The target is a DUF4237 domain-containing protein from Pseudomonadota.

Target sequence: MPVGTRLDRYGEPNGSFLAPKGTPYEQRALAPGAKAEKYYEYEVIKPLPAIQGKIAPAFGEPGGGIQILPNMQDRVNVEWLLKNGYIREVR

Starting minibinder: QNLVNLAFYFVQNPEAKDPEKDYKKLKKILKENVSSLEEAKQLLLIFEAGEYEYGPEIKSKKIKKEFIKAVKELKKLMEKKIEEFENQ

A model of the two together, with the target as the first chain:
Amino acid sequence: MPVGTRLDRYGEPNGSFLAPKGTPYEQRALAPGAKAEKYYEYEVIKPLPAIQGKIAPAFGEPGGGIQILPNMQDRVNVEWLLKNGYIREVR
Amino acid sequence: QNLVNLAFYFVQNPEAKDPEKDYKKLKKILKENVSSLEEAKQLLLIFEAGEYEYGPEIKSKKIKKEFIKAVKELKKLMEKKIEEFENQ
Repeated sequence: MPVGTRLDRYGEPNGSFLAPKGTPYEQRALAPGAKAEKYYEYEVIKPLPAIQGKIAPAFGEPGGGIQILPNMQDRVNVEWLLKNGYIREVR
Repeated sequence: QNLVNLAFYFVQNPEAKDPEKDYKKLKKILKENVSSLEEAKQLLLIFEAGEYEYGPEIKSKKIKKEFIKAVKELKKLMEKKIEEFENQ
């Protein structure tokens, strides 16, 4: 993910999965109740190695959006990415 | 890319699926088709992150146990593949 890429997430930064900013909600195929989770937007500020994949249909939603996972040596979460200067929160 | 999508599919929404059945199918596909060190490392990360993200949300004790067991075996398979590629 190049610097300046915008990403978002429904949920706390203790998870690892992100999406391109503005991915339509139905394309995320999130569990019931996820829309009530706090929504966060991030910007990539240091080149972020990432794995991308298509979101499968689930919970009656069509899916089809892009799911993004940081591709570091070990599993990392959004909190780690913030602390280590890979992303910043966009307010 | 096809294997990455299958791994993402496996770890997402385990209660809407059959983890034991899906695991057996995925294990065979991965044994036969993982073709590089980088691919094996990417798959390992997907299984690790998926377990962390989706495992705690599983309400059924039976499905949760099956999912955790399946992910553990899939991680071991990728670790074995990584070792094999690194020893070539």

All the structures and effects on binding described here were computed, and none was measured in an experiment.

Trial 1 assessed Q12K, and the binder was predicted to outperform the starting design. On binder helix 1, Q12 had only grazed target I55, A56 and Q67. The lysine hydrogen-bonded to the backbone of target R28 and lay against target A29 and I55. Its longer side chain probably let the amine reach a backbone carbonyl while the aliphatic stem covered nonpolar surface. Elsewhere, binder F8 picked up target Q52 and binder A16 picked up target F59, while binder L45 lost target I51 and D74. This design became the template for the next mutations.

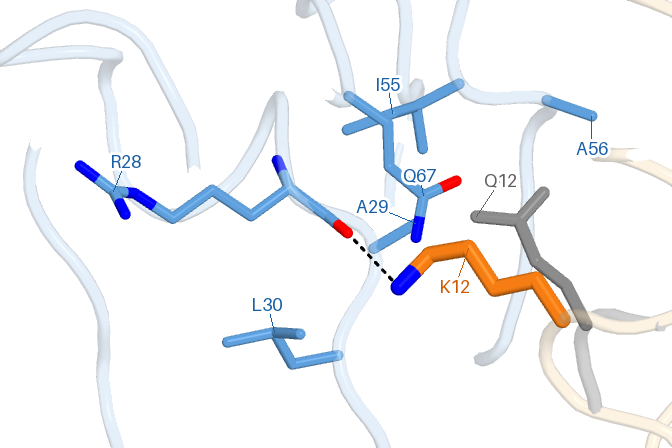
Q12K beside target R28, A29, I55, A56 and Q67, with the old side chain in gray, the new one in orange and target residues in blue. Dashes in these pictures mark polar contacts in a single prediction; the discussion ignores those that don't recur across predictions.

For trial 2, N5W+L45V+G50I+E53N, the prediction was a large loss of affinity. In the template, N5 on helix 1 hydrogen-bonded to the backbone of target K54. On helix 3, L45 rested against target N71 and R75, G50 just reached target F17, and E53 formed a salt bridge with target R9 and a hydrogen bond to the backbone of target S16. The variant could not be placed reliably on the target, so its contacts were unknown. Losing the charge at 53 or crowding the space at 50 could have hurt, but neither was tested alone. The template was kept.

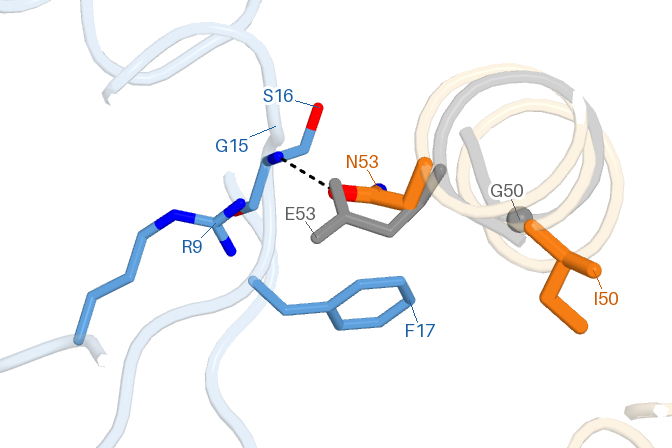
E53N and G50I, with target R9, G15, S16 and F17.

In trial 3, N5D+K12Q+E53D+M78H weakened predicted binding. Binder D5 kept the bond to the target K54 backbone, and position 78 on helix 4 had no stable contact before or after. The restored Q12 hydrogen-bonded to target Q67 and the A56 backbone, but gave up target R28 and A29. Binder D53 still lay against target G15 and F17 and bonded to the backbone of target S16 and F17, yet the salt bridge to target R9 was gone, presumably because aspartate is a methylene shorter than glutamate. Positions 12 and 53 were the likeliest sources of the loss, and none of the mutations was retained.

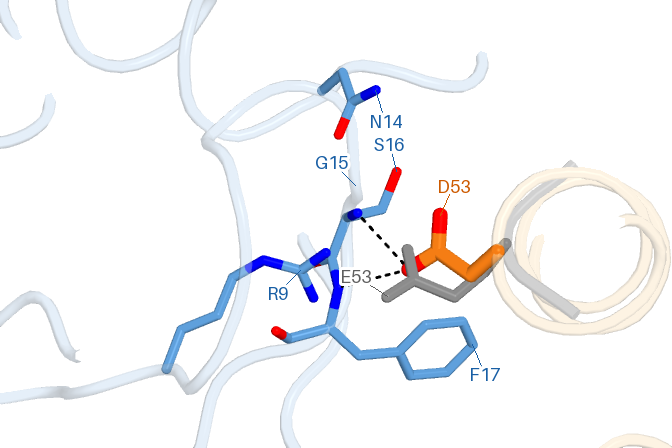
E53D, with target R9, N14, G15, S16 and F17.

Trial 4 tested L45H+A49W+E53V+Y54W, and the modelled binder fell far short of the template. All four sites were on helix 3. Binder A49 had been tucked against target F17, L69 and R75, a turn along from L45, while binder Y54 had touched target F17 and hydrogen-bonded to target Q67. No dependable binding mode emerged for the variant. Tryptophan may have been too large for the alanine's space, and V53 and W54 lacked the carboxylate and hydroxyl of the residues they replaced. The set was discarded.

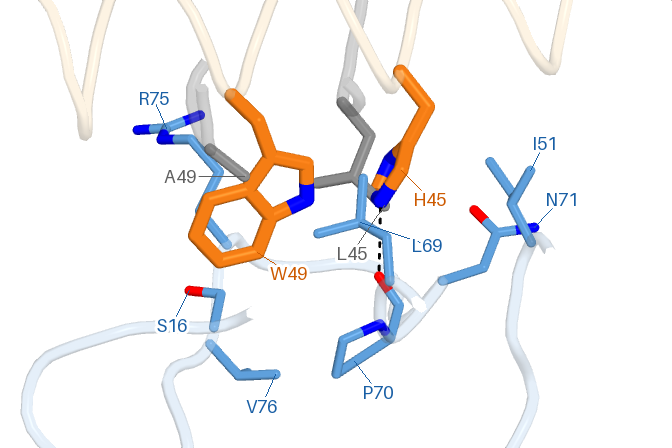
L45H and A49W, with target residues including I51, L69, N71 and R75.

The prediction for trial 5, Y9S, was affinity-neutral. The tyrosine on binder helix 1 had leaned on target A56, which the serine hardly reached. In the following binder loop, N13 lost a hydrogen bond to the target A29 backbone, and both N13 and A16 lost contact with target F59. The ring apparently contributed little despite its size, perhaps because an alanine offered it little surface to cover. The template kept Y9.

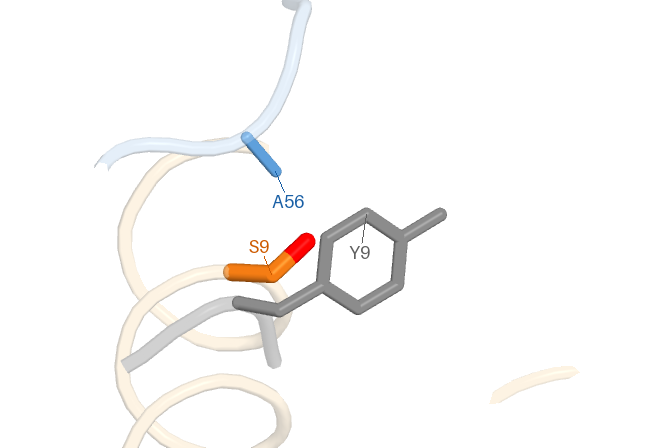
Y9S next to target A56.

In trial 6, Y9A+N13Q+A16E+E48D improved predicted binding. Binder A9, like the serine before it, only brushed target A56. In the loop, N13 had touched target A58 and F59 and bonded to the target A29 backbone, whereas Q13 kept only A58. Binder E16 preserved the alanine's contact with target F59 and added a hydrogen bond to its backbone. On helix 3, E48 had scarcely met target R75, but D48 settled against it and formed a salt bridge. The shorter acid may have held its charge in a better place for the arginine, although this trial could not divide the credit. All four mutations entered the template.

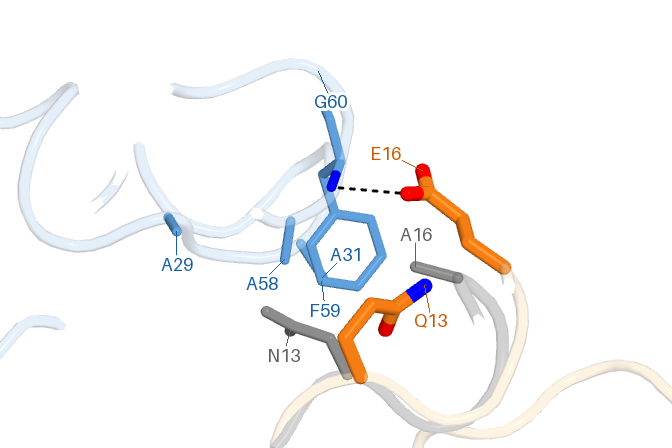
N13Q and A16E, with target A29, A31, A58, F59 and G60.

Trial 7 assessed N5E, and the binder was predicted to perform like the template. The glutamate on helix 1 kept the hydrogen bond to the target K54 backbone and also lay along target G53 and K54. Meanwhile, binder Q1 lost its bond to the target Q52 backbone, so gain and loss may have cancelled. Asparagine, aspartate and glutamate had all made the K54 bond, suggesting that it mainly needed a side-chain oxygen as an acceptor. The template was unchanged.

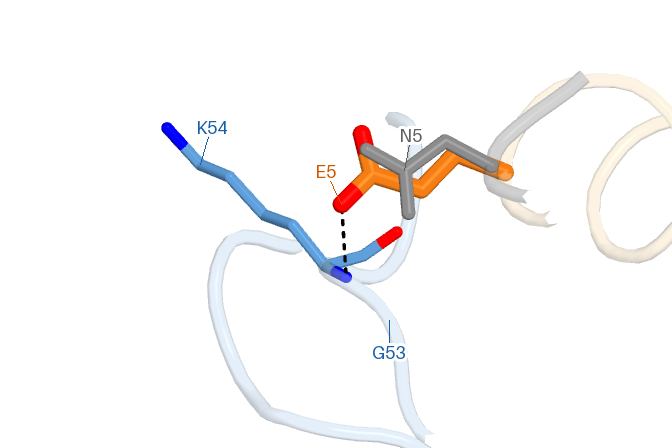
N5E alongside target G53 and K54.

For trial 8, K81L, the computed verdict was affinity-neutral. Neither lysine nor leucine at this helix 4 position made a lasting contact with the target, which probably explained why removing the charge mattered so little. Binder E53 gained a hydrogen bond to the target F17 backbone without evident benefit, and K81 stayed.

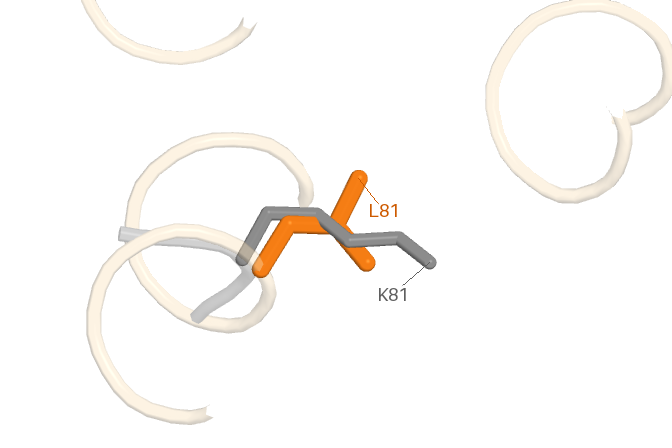
K81L, with no target residue near enough to be drawn.

In trial 9, F8T+Q13I+L45D+A49D greatly weakened predicted binding. Binder F8 on helix 1 had nestled among target F17, I51, Q52, G53, Q67 and L69, and binder A49 had met target F17 and L69 from helix 3. Binder Q13 had touched target A58, and binder L45 target N71 and R75. The variant had no trustworthy placement to compare with these. A reasonable inference was that removing the ring and putting carboxylates by a largely nonpolar patch cost more than any attraction to target R75 could repay. The template stood.

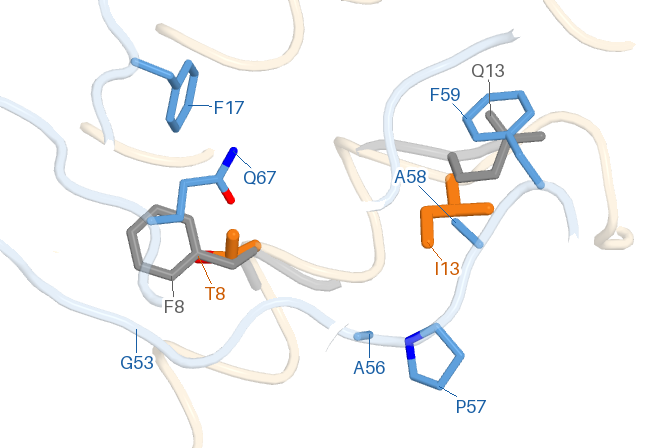
F8T and Q13I laid onto the earlier design's pose, with target residues including F17, G53, A58, F59 and Q67.

Trial 10 tested E16N, and the modelled binder came out about level with the template. The loop glutamate had touched target F59 and bonded to its backbone, while the asparagine made no consistent contact. Binder Q13 also let go of target A58. These loop contacts therefore seemed to be worth little, as is common where water can readily replace a hydrogen-bonding partner. E16 was retained.

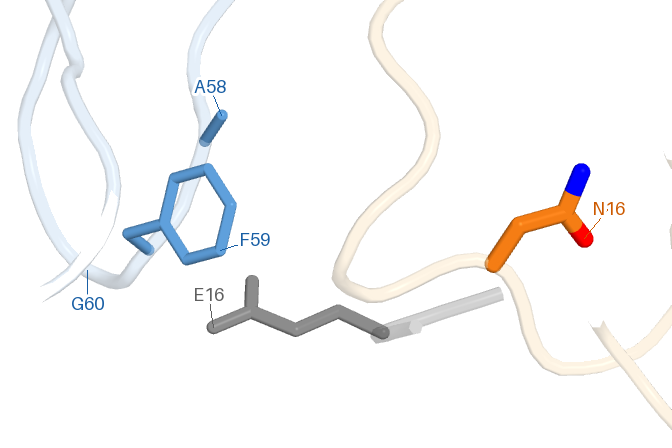
E16N, with target A58, F59 and G60.

The prediction for trial 11, N5E+K25R+Y52A+E79K, was affinity-enhancing. Binder E5 again lay along target G53 and K54 and kept the backbone bond, while binder Q1 again lost target Q52. On helix 3, A52 still touched target R75 as the tyrosine had, and binder L45 regained target D74. Positions 25 on helix 2 and 79 on helix 4 had no stable target contact in either form. Since N5E alone had been neutral, trimming the tyrosine beside the arginine was a tempting explanation, but the contacts did not clearly account for the gain. The whole set was carried forward as the new template.

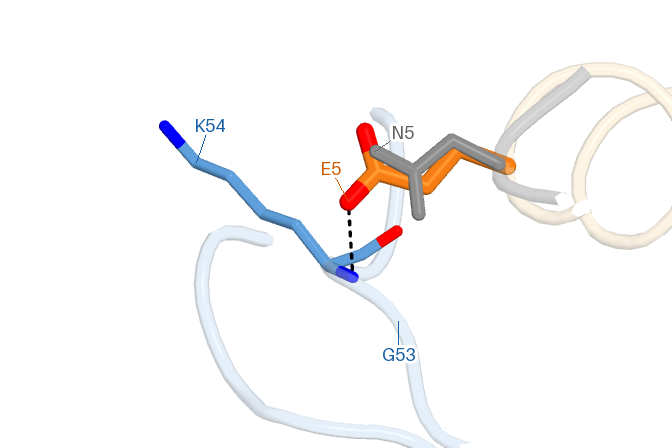
N5E, with target G53 and K54.

In trial 12, N2T had no appreciable effect on predicted binding. The site lay in the binder's N-terminal loop, where neither residue engaged the target steadily, so swapping one small polar side chain for another presumably left the interface alone. The template kept N2.

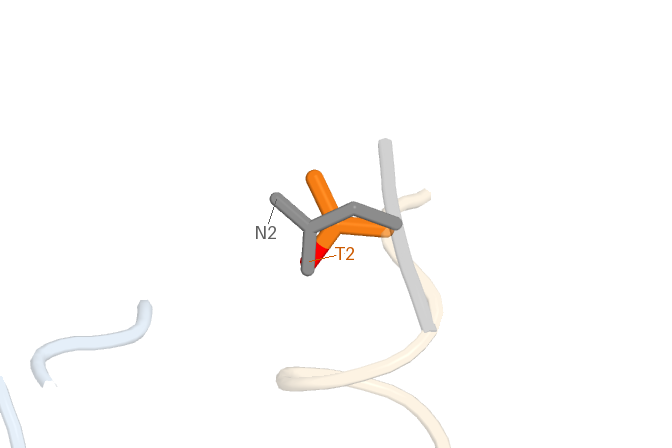
N2T, with no target residue close enough to show.

Trial 13 assessed V4M+F8Y+A49I+G50D, and the binder was predicted to underperform the template by a wide margin. Binder V4 on helix 1 had rested on target I51, F8 and A49 had shared target F17 and L69, and G50 had skimmed target F17. The variant found no convincing position on the target. Every mutation added bulk, and F8Y and G50D also brought polar groups to a mostly nonpolar surface. Overpacking and the cost of burying those groups were both plausible, though no single mutation could be blamed. None was adopted.

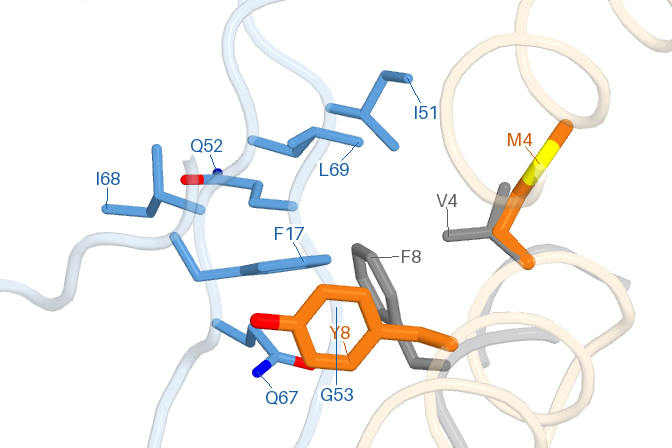
F8Y and V4M laid onto the earlier design's pose, with target residues including F17, I51, Q67 and L69.

For trial 14, D48S, the computed verdict was affinity-reducing. The aspartate on helix 3 had lain against target R75 and paired with its charge, whereas the neutral serine hardly reached it. Binder Q13 also lost target A58, but that had happened without penalty in trial 10. This single mutation thus pointed to the salt bridge as a real contributor in the model, and supported a role for E48D in trial 6. D48 stayed.

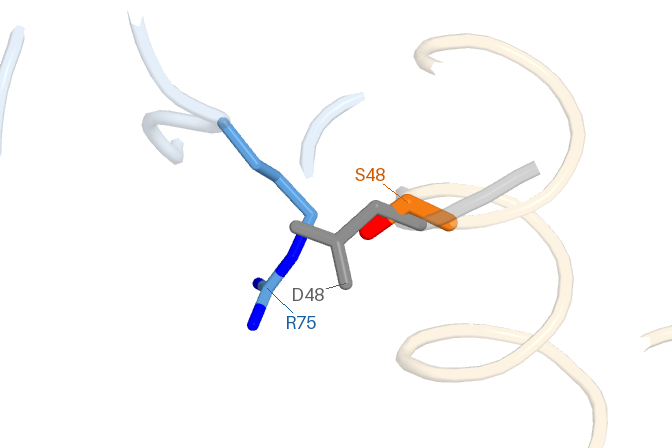
D48S next to target R75.

In trial 15, F8L+E53P+Y54R+E57D sharply weakened predicted binding. Binder L8 kept only target G53 from the phenylalanine's broad set of neighbours. On helix 3, P53 lost the bonds to target R9 and S16, R54 no longer held target F17 or Q67, and D57 lost a glancing contact with target A31. Binder V4, L45 and A49 also lost contacts, while binder P56 newly met target G33 and E37. That pattern suggested the binder had shifted once its grip around target F17 was gone, perhaps helped by proline distorting the helix. The template was kept.

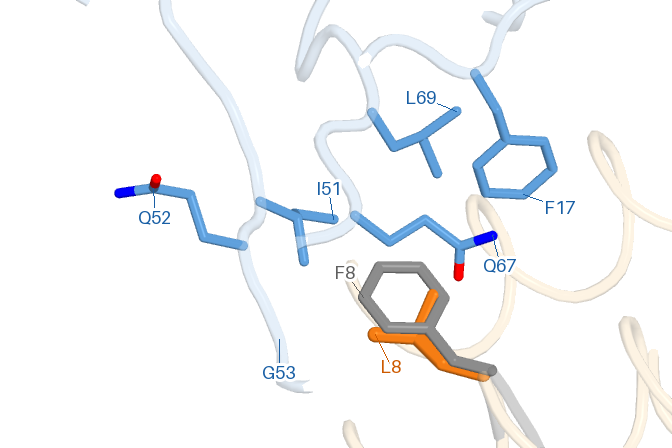
F8L, with target F17, I51, Q52, G53, Q67 and L69.

Trial 16 tested Q13G+E15Q+A49S+A52Y, and the modelled binder did far worse than the template. In the binder loop, G13 lost target A58, though Q15 took up target A58 and F59. On helix 3, S49 kept target L69 and R75 but lost target F17, and Y52 still touched target R75. Binder D48 lost its salt bridge, Y54 lost target F17 and F8 lost target Q52, while V11 gained target F17. A hydroxyl at 49 may have unsettled the nonpolar packing. Y52 had coexisted with the salt bridge in trial 6, so its return alone was unlikely to explain that break. The set was rejected.

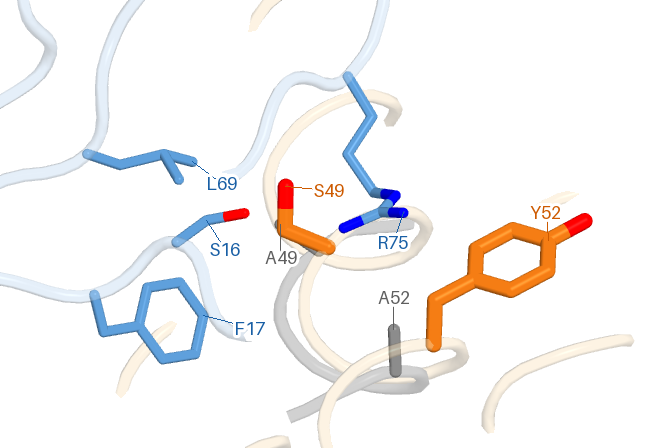
A49S and A52Y, with target S16, F17, L69 and R75.

The best design overall was the template from trial 11, carrying N5E+Y9A+Q12K+N13Q+A16E+K25R+E48D+Y52A+E79K. It was predicted to bind far better than the starting design, with a confidently modelled interface.

Final sequence: QNLVELAFAFVKQPEEKDPEKDYKRLKKILKENVSSLEEAKQLLLIFDAGEAEYGPEIKSKKIKKEFIKAVKELKKLMKKKIEEFENQ

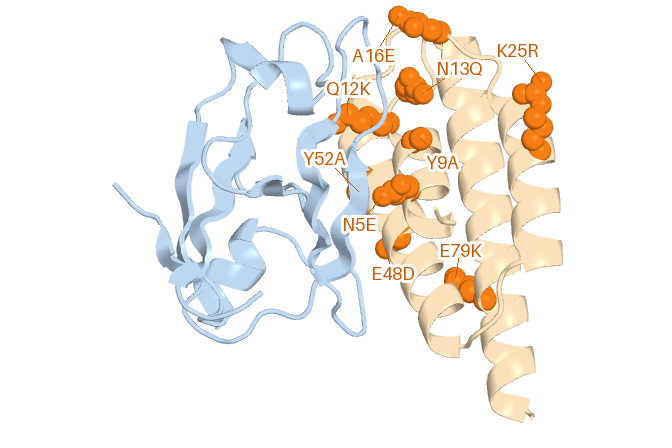
The whole final complex, with the target in pale blue, the binder in pale orange and side chains that differ from the start as orange spheres.

Taken together, the predictions favored a binder whose helices 1 and 3 closely covered target F17, I51 and L69. That meant phenylalanine at binder position 8, aliphatic residues at 4 and 46, small residues at 49 and 50, and a tyrosine at 54 that also bonded to target Q67. Around this core they favored lysine at 12 to reach the target R28 backbone, aspartate at 48 for target R75, glutamate at 53 for target R9, and an acceptor at 5 for the target K54 backbone. Leucine at 45 and alanine at 52 completed the packing around target R75. Single mutations supported K12 and D48, whereas the case for the core and E53 rested on contacts and combined changes.

Binder positions 2, 9, 16 and 81 tolerated the substitutions tried. What the predictions argued against was removing the acid at 48, along with combinations that replaced F8, put bulk or polarity at 49 or 50, or shortened or neutralized E53.